# Refining a minibinder against a Niabella DUF1735 protein

The target was a DUF1735 domain-containing protein from Niabella.

Target sequence: MKLFFSGLLFILLCAQCSKSAQDTGSSRLNMAASCTNGNCVGPNFYIQLISKNTGENYITANHLAASDIELRNASDRLINYNVSITSPNEDLSDVVVFPVTERNKVILRIKKSIEIEIAYSSVITDAGITLSNFSVKGYAFTASGVNNNYLLKIRI

Starting minibinder sequence: MLEVTEEMLERYEEFFKDSPEGRALVKMLKEYKKNPASIPDSEVQLMRQYIEDMDKEIKEKLQ

Predicted complex (target, then binder):
């Protein structure tokens, strides 16, 4: 039936233009998980730093670059993964992004002056490795997870 | 690259058979051995840390 063909297949809201499906998939961190040349992109930390004194984005207000940020493990050794500063969507500007590589703790050091210790539990399940029970030593914070990506908003 | 051997898997299955987390790690190690690309590099780094802890626990129990 041509109405079915032209109306339901191309403009049929349940085929490609379903608004509900786009809302669930596109409104989050807008990240693409992909496998390229046999490598898959794993989960990331997304760290939003907020000045407790002004409420402004700390990275933006201080013009920080990725080179101003060190990532260290629980043994205080520099983690050899690239830290980036990115803006995944309109609600998350200038956030620190790095992959989840540490079982229980990561240390973020900014310009050798601010040290942010992020601690957590990691659990292996049938679905893979997940993180929980976040704490940030000495700083107020919130934590949330979407598709094994972990957003922490930290007031420094 | 993480090296996963059958001897390693047999050891973990025996020592951690009553641990749901241990069984899940063995399952992940088997998947990695079969197809290394199926596990993201960041999770492989986590698996290395779990392996170190499990090997340490086994060594302590055998003393």
């Amino acid at each position: 039936m041509k109405l079915f063909f032209s109306g339901l297949l191309f403009i049929l809201l349940c085929a490609q233009c379903s608004k509900s499906a786009q809302d669930t998939g596109s409104s989050r961190l807008n990240m693409a998980a992909s496998c390229t040349n046999g490598n898959c992109v794993g989960p990331n930390f997304y760290i939003q730093l907020i000045s407790k004194n002004t409420g402004e984005n700390y990275i933006t207000a201080n013009h920080l670059a990725a080179s101003d940020i060190e990532l260290r493990n629980a043994s205080d050794r520099l983690i050899n993964y690239n830290v980036s500063i990115t803006s995944p969507n309109e609600d998350l500007s200038d956030v620190v992004v790095f992959p989840v590589t540490e079982r229980n703790k990561v240390i973020l050091r900014i310009k050798k002056s601010i040290e942010i210790e992020i601690a957590y539990s990691s659990v292996i399940t049938d679905a893979g490795i997940t993180l929980s029970n976040f704490s940030v030593k000495g700083y107020a914070f919130t934590a949330s997870g979407v598709n094994n990506n972990y957003l922490l908003k930290i007031r420094i | 690259m993480l090296e996963v051997t059958e001897e390693m898997l047999e050891r973990y299955e025996e020592f951690f058979k009553d641990s749901p987390e241990g069984r899940a790690l063995v399952k992940m190690l088997k998947e990695y051995k079969k197809n290394p690309a199926s596990i993201p590099d960041s999770e492989v780094q986590l698996m290395r840390q779990y392996i170190e802890d499990m090997d340490k626990e086994i060594k302590e129990k055998l003393q």

All structures and outcomes described here were computed rather than measured, and real binding may differ.

## Step 1: Asparagine in place of Glu21

Set against the starting design, which served as the first reference, the variant with asparagine in place of Glu21 was a weaker predicted binder. Glu21, in the binder's second helix, had rested against target Ile124 and hydrogen-bonded to its backbone. The variant could not be placed reliably, perhaps because the shorter, neutral asparagine could not sustain that bond.

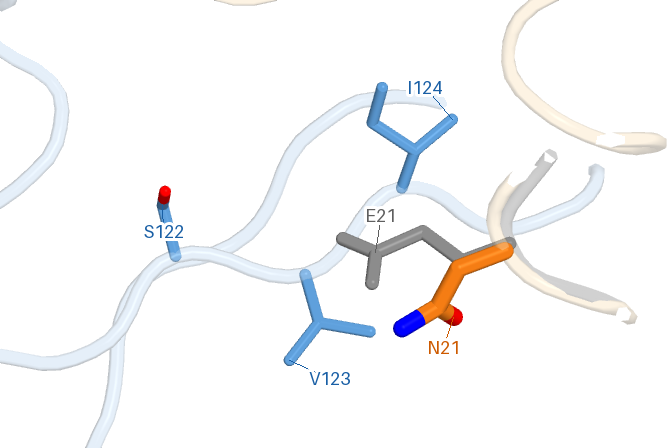
Asparagine (orange) in place of Glu21 (gray), overlaid on the earlier pose beside target Ser122, Val123 and Ile124 (blue). Here and below, any dashes link polar atoms that lie close in one sampled model; the text follows the consensus of the predictions, so the two can differ.

## Step 2: Glutamate in place of Ala24

With glutamate in place of Ala24, the design seemed in the prediction to bind less strongly than the reference. This second-helix alanine had sat against target Ile124 and Thr125. The variant's position was uncertain, but a long, charged side chain probably suited that close approach poorly.

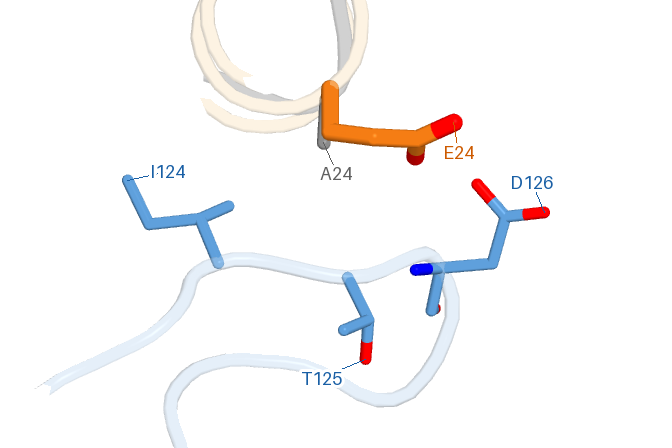
Glutamate in place of Ala24, overlaid on the earlier pose near target Ile124, Thr125 and Asp126.

## Step 3: Methionine in place of Gln45

In silico, affinity with methionine in place of Gln45 was on par with the reference. In the binder's third helix, glutamine had touched target Tyr81, whereas methionine touched target Thr101. One flexible side chain had apparently replaced another in an even trade of contacts, and Gln45 stayed.

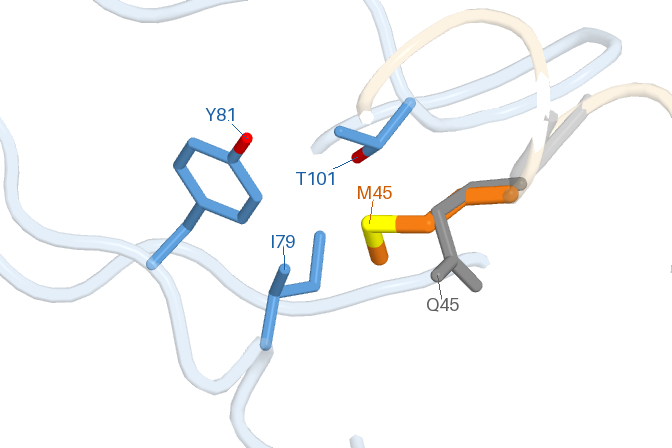
Methionine in place of Gln45, with target Ile79, Tyr81 and Thr101.

## Step 4: Histidine in place of Met28, phenylalanine in place of Tyr50

Against the reference, the variant with histidine in place of Met28 and phenylalanine in place of Tyr50 won on predicted affinity by a wide margin. Met28, in the binder's second helix, had lain against target Ile124 and Ile129. Histidine kept the Ile124 contact, reached target Val41 and hydrogen-bonded to the target backbone at Thr125 and Asp126.

In the third helix, Tyr50 had touched target Arg103 and Ile124 and hydrogen-bonded to target Ser122. Phenylalanine, lacking the hydroxyl, gave up that bonding and nestled among target Arg103, Ser122, Val123, Ile124 and Ile129. The binder also shifted: its Lys27 met target Asp126, its Ser42 met target Tyr81, and its Pro40 left the target loop from Cys40 to Gly42.

Better burial of the ring and the new backbone bonds could both have helped, so neither mutation could be credited alone. Both were carried into the new reference.

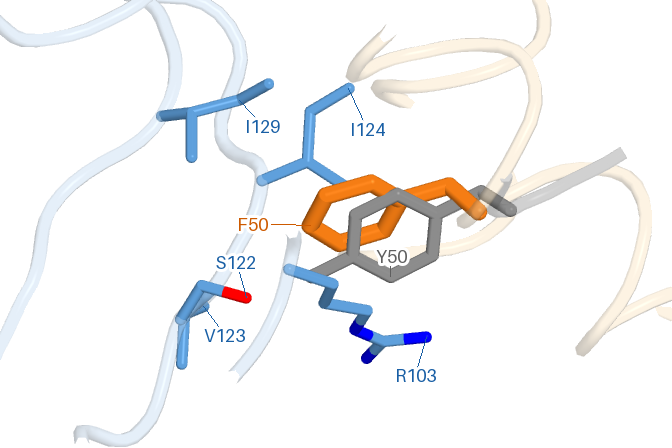
Phenylalanine in place of Tyr50, among target Arg103, Ser122, Val123, Ile124 and Ile129.

## Step 5: Alanine in place of Leu46

For predicted binding, alanine in place of Leu46 was very harmful. This third-helix leucine had been surrounded by target Pro43, Ile129 and the stretch from Val100 to Arg103. With alanine, no dependable binding arrangement emerged. A methyl group probably left much of that space empty, suggesting that leucine served as a hydrophobic anchor.

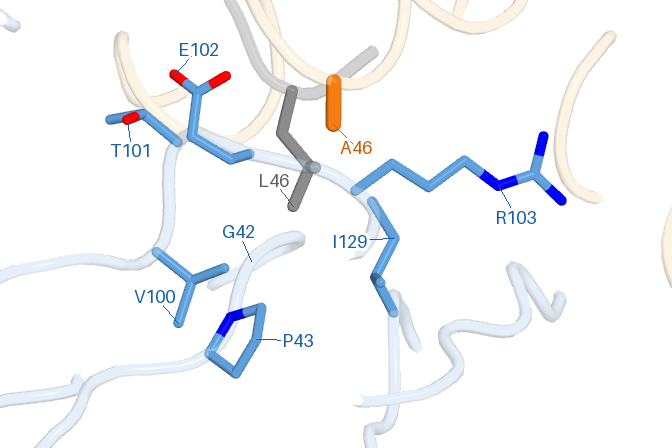
Alanine in place of Leu46, overlaid on the earlier pose among target Pro43, Val100 to Arg103 and Ile129.

## Step 6: Aspartate in place of Glu21

The variant with aspartate in place of Glu21, set against the reference, was a far weaker predicted binder. By now the glutamate formed a salt bridge with target Arg103, touched target Val123 and Ile124, and still bonded to the latter's backbone. Aspartate preserved the charge, yet the variant's placement was unreliable. Since aspartate and asparagine are both a carbon shorter than glutamate, reach was the likely requirement.

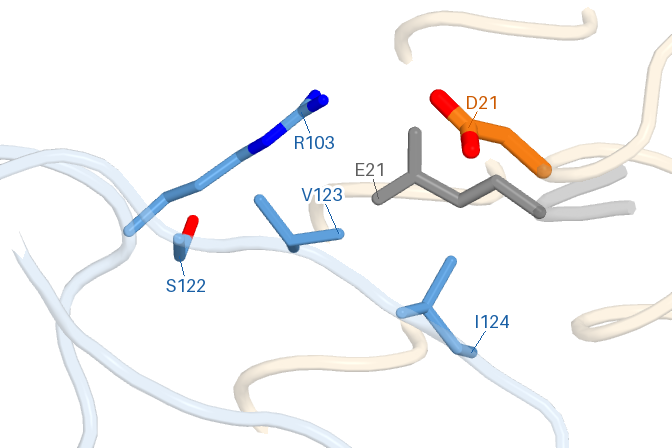
Aspartate in place of Glu21, with target Arg103, Ser122, Val123 and Ile124.

## Step 7: Asparagine in place of His28

Asparagine in place of His28 appeared, as modelled, to make the design bind far less strongly than the reference. Histidine had contacted target Val41 and Ile124 while bonding to the target backbone at Thr125 and Asp126. The variant found no well-defined position. Asparagine can also form hydrogen bonds, but may have been too small to span this gap.

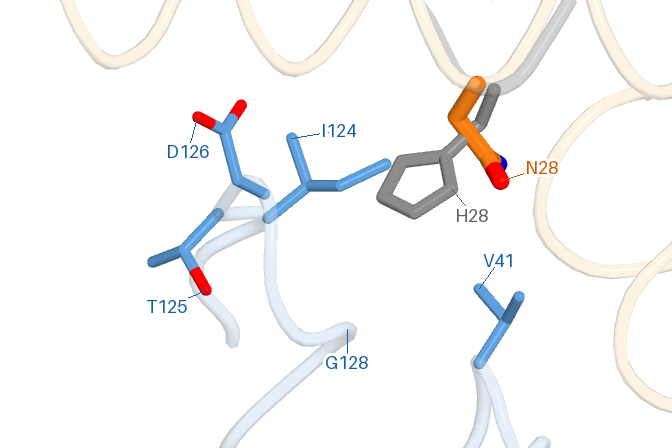
Asparagine in place of His28, overlaid on the earlier pose near target Val41, Ile124, Thr125 and Asp126.

## Step 8: Histidine in place of Ala24, isoleucine in place of Met47

Against the reference, the variant with histidine in place of Ala24 and isoleucine in place of Met47 lost heavily on computed affinity. The alanine had touched target Thr125, and the methionine, in the third helix, had touched target Val41. The new complex was too uncertain for its contacts to be read. Histidine may have crowded the target strand, or the branched isoleucine may have disturbed its helix, but their effects could not be separated.

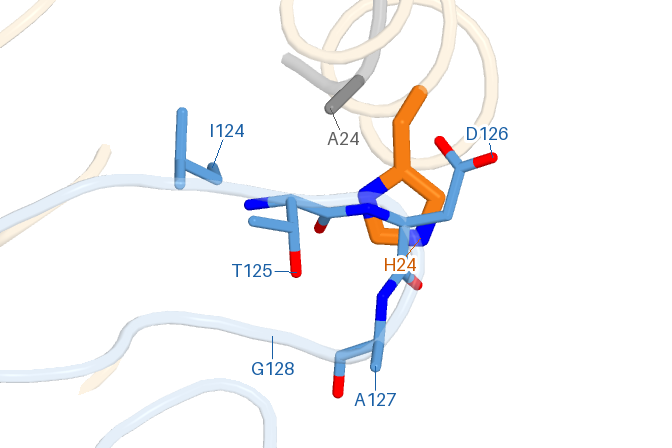
Histidine in place of Ala24, overlaid on the earlier pose beside target Ile124 to Gly128.

## Step 9: Tryptophan in place of Phe50

With tryptophan in place of Phe50, affinity in silico declined relative to the reference. The larger ring met the same target residues: Arg103, Ser122, Val123, Ile124 and Ile129. However, the binder moved. Its Pro40 regained target Cys40 and Val41, while its His28 lost the bond to target Asp126 and its Glu43 let go of target Val41. Fitting the extra bulk apparently came at a cost elsewhere.

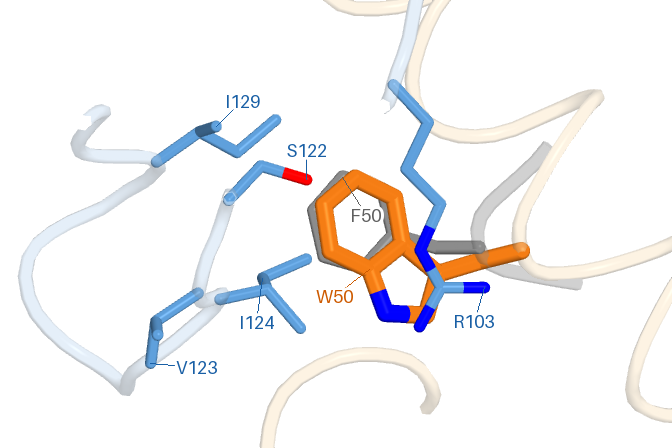
Tryptophan in place of Phe50, among target Arg103, Ser122, Val123, Ile124 and Ile129.

## Step 10: Isoleucine in place of Leu25

For modelled binding, isoleucine in place of Leu25 was severely harmful. Both side chains touched target Ile124 from the second helix, but the pose changed. Binder Asp53 gained contact with target Arg103, while binder Lys27 and His28 lost their links to target Asp126 and binder Ser42 no longer leaned on target Tyr81. Isoleucine branches nearer the backbone than leucine does, which may have altered how the helix sat.

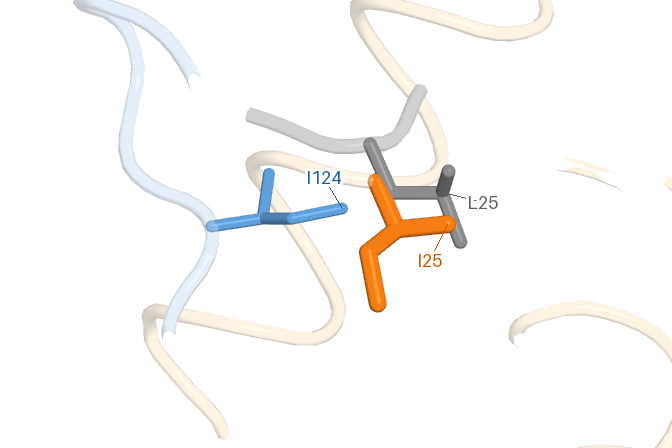
Isoleucine in place of Leu25, beside target Ile124.

## Step 11: Phenylalanine in place of Glu43

Set against the reference, the variant with phenylalanine in place of Glu43 was a stronger predicted binder. The third-helix glutamate had lain along target Cys40, Val41 and Gly42, hydrogen-bonding to that loop's backbone. Phenylalanine instead pressed against target Cys35, Cys40, Gly128 and Ile129.

Binder Ser42 lost its packing against target Tyr81, and binder Met47 parted from target Val41. Covering a largely nonpolar patch with an aromatic ring apparently outweighed these losses and the missing hydrogen bonds. This variant became the reference.

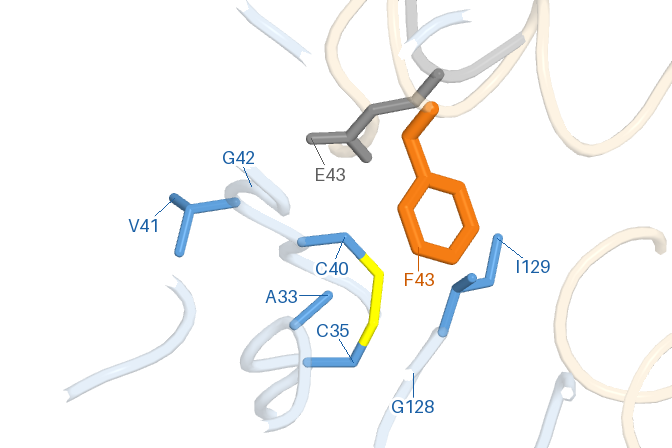
Phenylalanine in place of Glu43, with target Cys35, Cys40 to Gly42, Gly128 and Ile129.

## Step 12: Phenylalanine in place of His28, serine in place of Pro40

The variant with phenylalanine in place of His28 and serine in place of Pro40 seemed, by prediction, to bind about as strongly as the reference. Histidine had touched target Cys35 and Ile124 and bonded to the backbone of target Thr125. Phenylalanine made no such bond but contacted target Cys40, Ile124, Asp126 and Gly128.

In the loop before the binder's third helix, proline had rested on target Cys40 and Val41, whereas serine hydrogen-bonded to the target backbone at Cys40 and Gly42. Binder Lys27 lost touch with target Asp126. Ring bulk may have been enough at binder position 28, although the mutations could also have offset each other. Neither was kept.

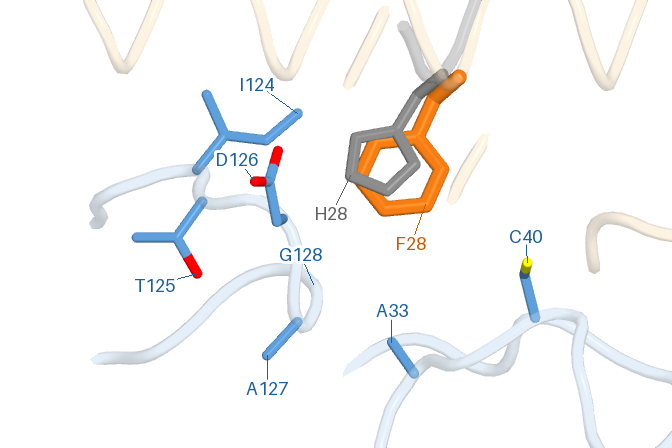
Phenylalanine in place of His28, with target Cys40 and Ile124 to Gly128.

## Step 13: Tryptophan in place of Gln45

Computed affinity with tryptophan in place of Gln45 fell below that of the reference. Glutamine had touched target Thr101, and tryptophan added contact with target Tyr81 and a hydrogen bond to target Glu102. Binder Asp41 and Asp53 also gained contacts with target Tyr81 and Arg103, respectively.

In the binder's second helix, however, Glu21 lost its salt bridge, Leu25 left target Ile124 and Lys27 left target Asp126. The bulky ring may have favored one helix at the other's expense.

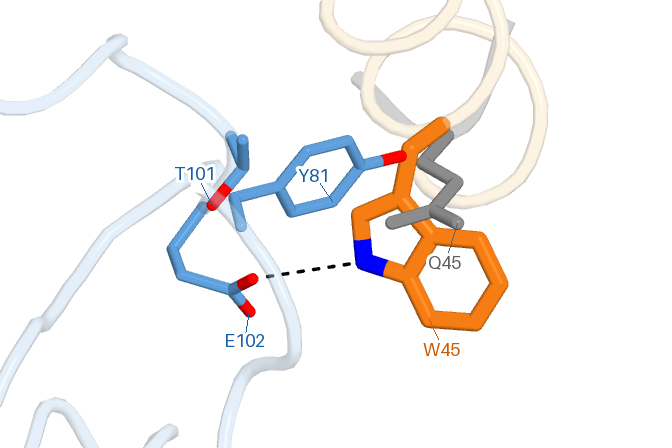
Tryptophan in place of Gln45, with target Tyr81, Thr101 and Glu102.

## Step 14: Alanine in place of Met47

Against the reference, the variant with alanine in place of Met47 lost badly on predicted affinity. Neither side chain touched the target consistently, so direct contacts did not explain the result. Elsewhere, the binder's Glu21 lost its salt bridge, its Lys27 left target Asp126 and its His28 left target Ile124. Methionine may have supported the arrangement of the helices from within the binder.

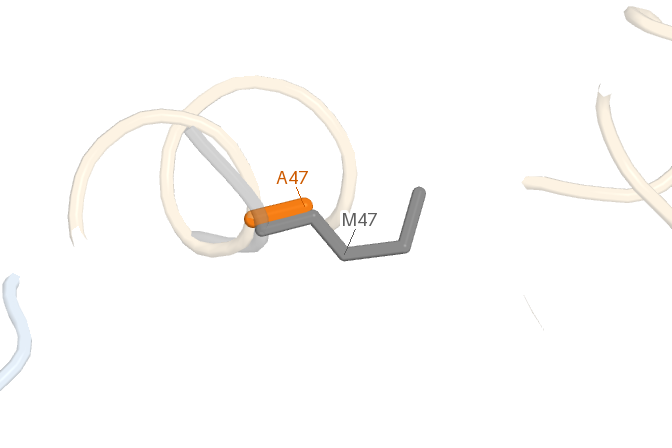
Alanine in place of Met47, with the old binder overlaid on the new pose and no target residue near enough to draw.

## Step 15: Phenylalanine in place of Ser42

For expected binding, phenylalanine in place of Ser42 was highly detrimental. Serine, near the start of the third helix, had touched target Pro99. Phenylalanine met target Gly42 instead, and its backbone bonded to target Tyr81. Meanwhile binder Lys27, Phe43 and Gln45 lost contact with target Asp126, Ile129 and Thr101, respectively. The ring was probably too large to fit without unseating other residues.

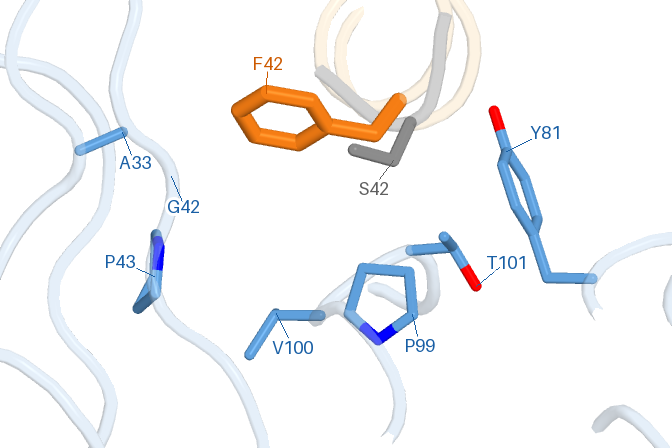
Phenylalanine in place of Ser42, with target Gly42, Pro43, Tyr81 and Pro99 to Thr101.

## Step 16: Tyrosine in place of Ile39

The variant with tyrosine in place of Ile39, set against the reference, was predicted to be a stronger binder. From the binder's loop, isoleucine had only grazed target Cys40, whereas tyrosine settled against it. The longer aromatic side chain plausibly closed a gap beside the patch covered by binder Phe43. Tyr39 was carried into the new reference.

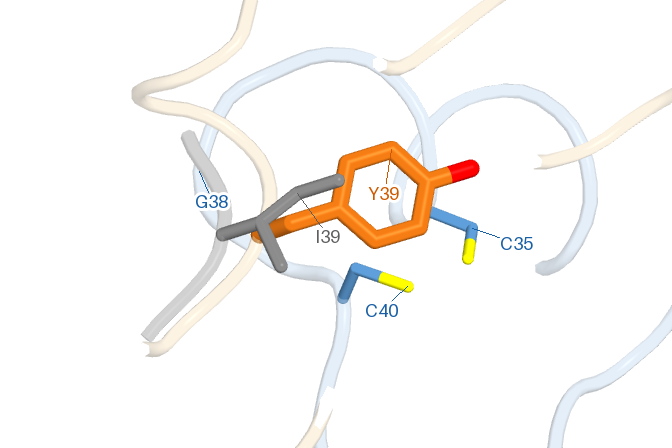
Tyrosine in place of Ile39, with target Cys35, Gly38 and Cys40.

## Step 17: Glutamate in place of both Pro40 and Asp53

With glutamate in place of both Pro40 and Asp53, the modelled design seemed to bind about as strongly as the reference. Proline had rested on target Cys40. Its replacement formed a backbone-to-backbone hydrogen bond with that residue, touched target Val41 and bonded to the backbone of target Gly42.

In the third helix, Glu53 kept the aspartate's salt bridge to target Arg103 and also lay against that arginine. Binder Phe43 gained target Ile124, while binder Glu21 lost its salt bridge. The exchanges brought no evident net benefit, and the reference stood.

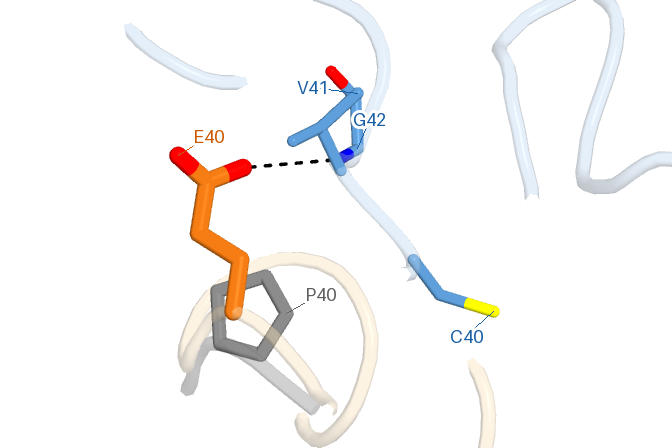
Glutamate in place of Pro40, with target Cys40, Val41 and Gly42.

## Step 18: Glutamate in place of Pro40

In silico, glutamate in place of Pro40 alone left affinity level with the reference. Proline's contact with target Cys40 again gave way to hydrogen bonds with the target backbone at Cys40 and Gly42 and contact with target Val41. Binder Phe43 again reached target Ile124. These gains may only have repaid the loss of proline's rigidity, and the matching outcome suggested that Glu53 had mattered little in step 17. Pro40 stayed.

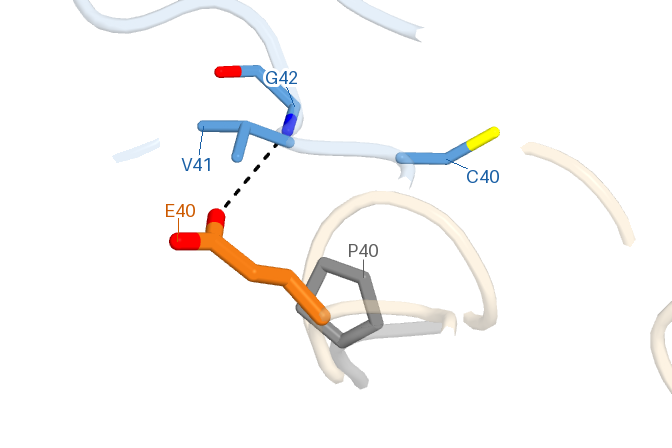
Glutamate in place of Pro40, beside the target stretch from Cys40 to Gly42.

## The final design and what the target wanted

The best design was the reference established in step 16. It carried histidine in place of Met28, tyrosine in place of Ile39, and phenylalanine in place of both Glu43 and Tyr50. Its interface was modelled with confidence, and its predicted binding was far better than that of the starting design.

Final sequence: MLEVTEEMLERYEEFFKDSPEGRALVKHLKEYKKNPASYPDSFVQLMRQFIEDMDKEIKEKLQ

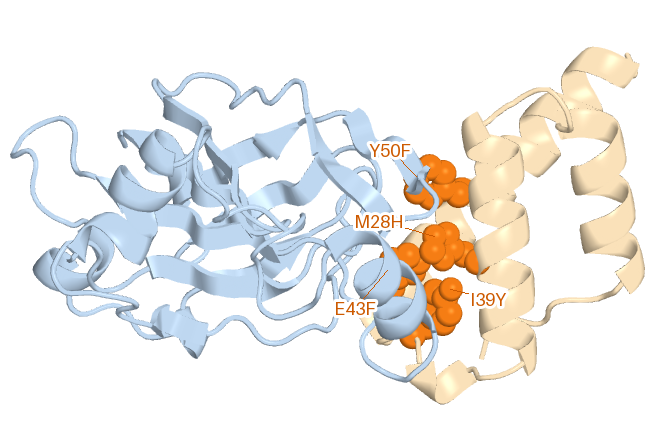
The final complex, with the target pale blue, the binder pale orange and the side chains changed from the start as orange spheres.

The predictions favored a hydrophobic center on the binder's third helix. Its Leu46 filled the space by target Pro43, Val100 and Ile129, and its Phe50 lay among target Arg103, Ile124 and Ile129. Aromatic rings at binder positions 39 and 43 suited the surface around target Cys40.

On the second helix, the predictions favored glutamate's reach at position 21, a small alanine at 24, leucine at 25 and a sizeable side chain such as histidine at 28, all facing the target stretch from Val123 to Asp126. Polar contacts completed the interface: binder Glu21, His28 and the unvaried Gln49 bonded to the target backbone, and an acidic residue at binder position 53 paired with target Arg103. Binder position 40 tolerated change, and position 45 accepted methionine.

The mutations to avoid, according to the predictions, were shortening the binder's Glu21, His28, Leu46 or Met47, moving the branch point of its Leu25, enlarging its Ala24 or Ser42, and placing tryptophan at its positions 45 or 50.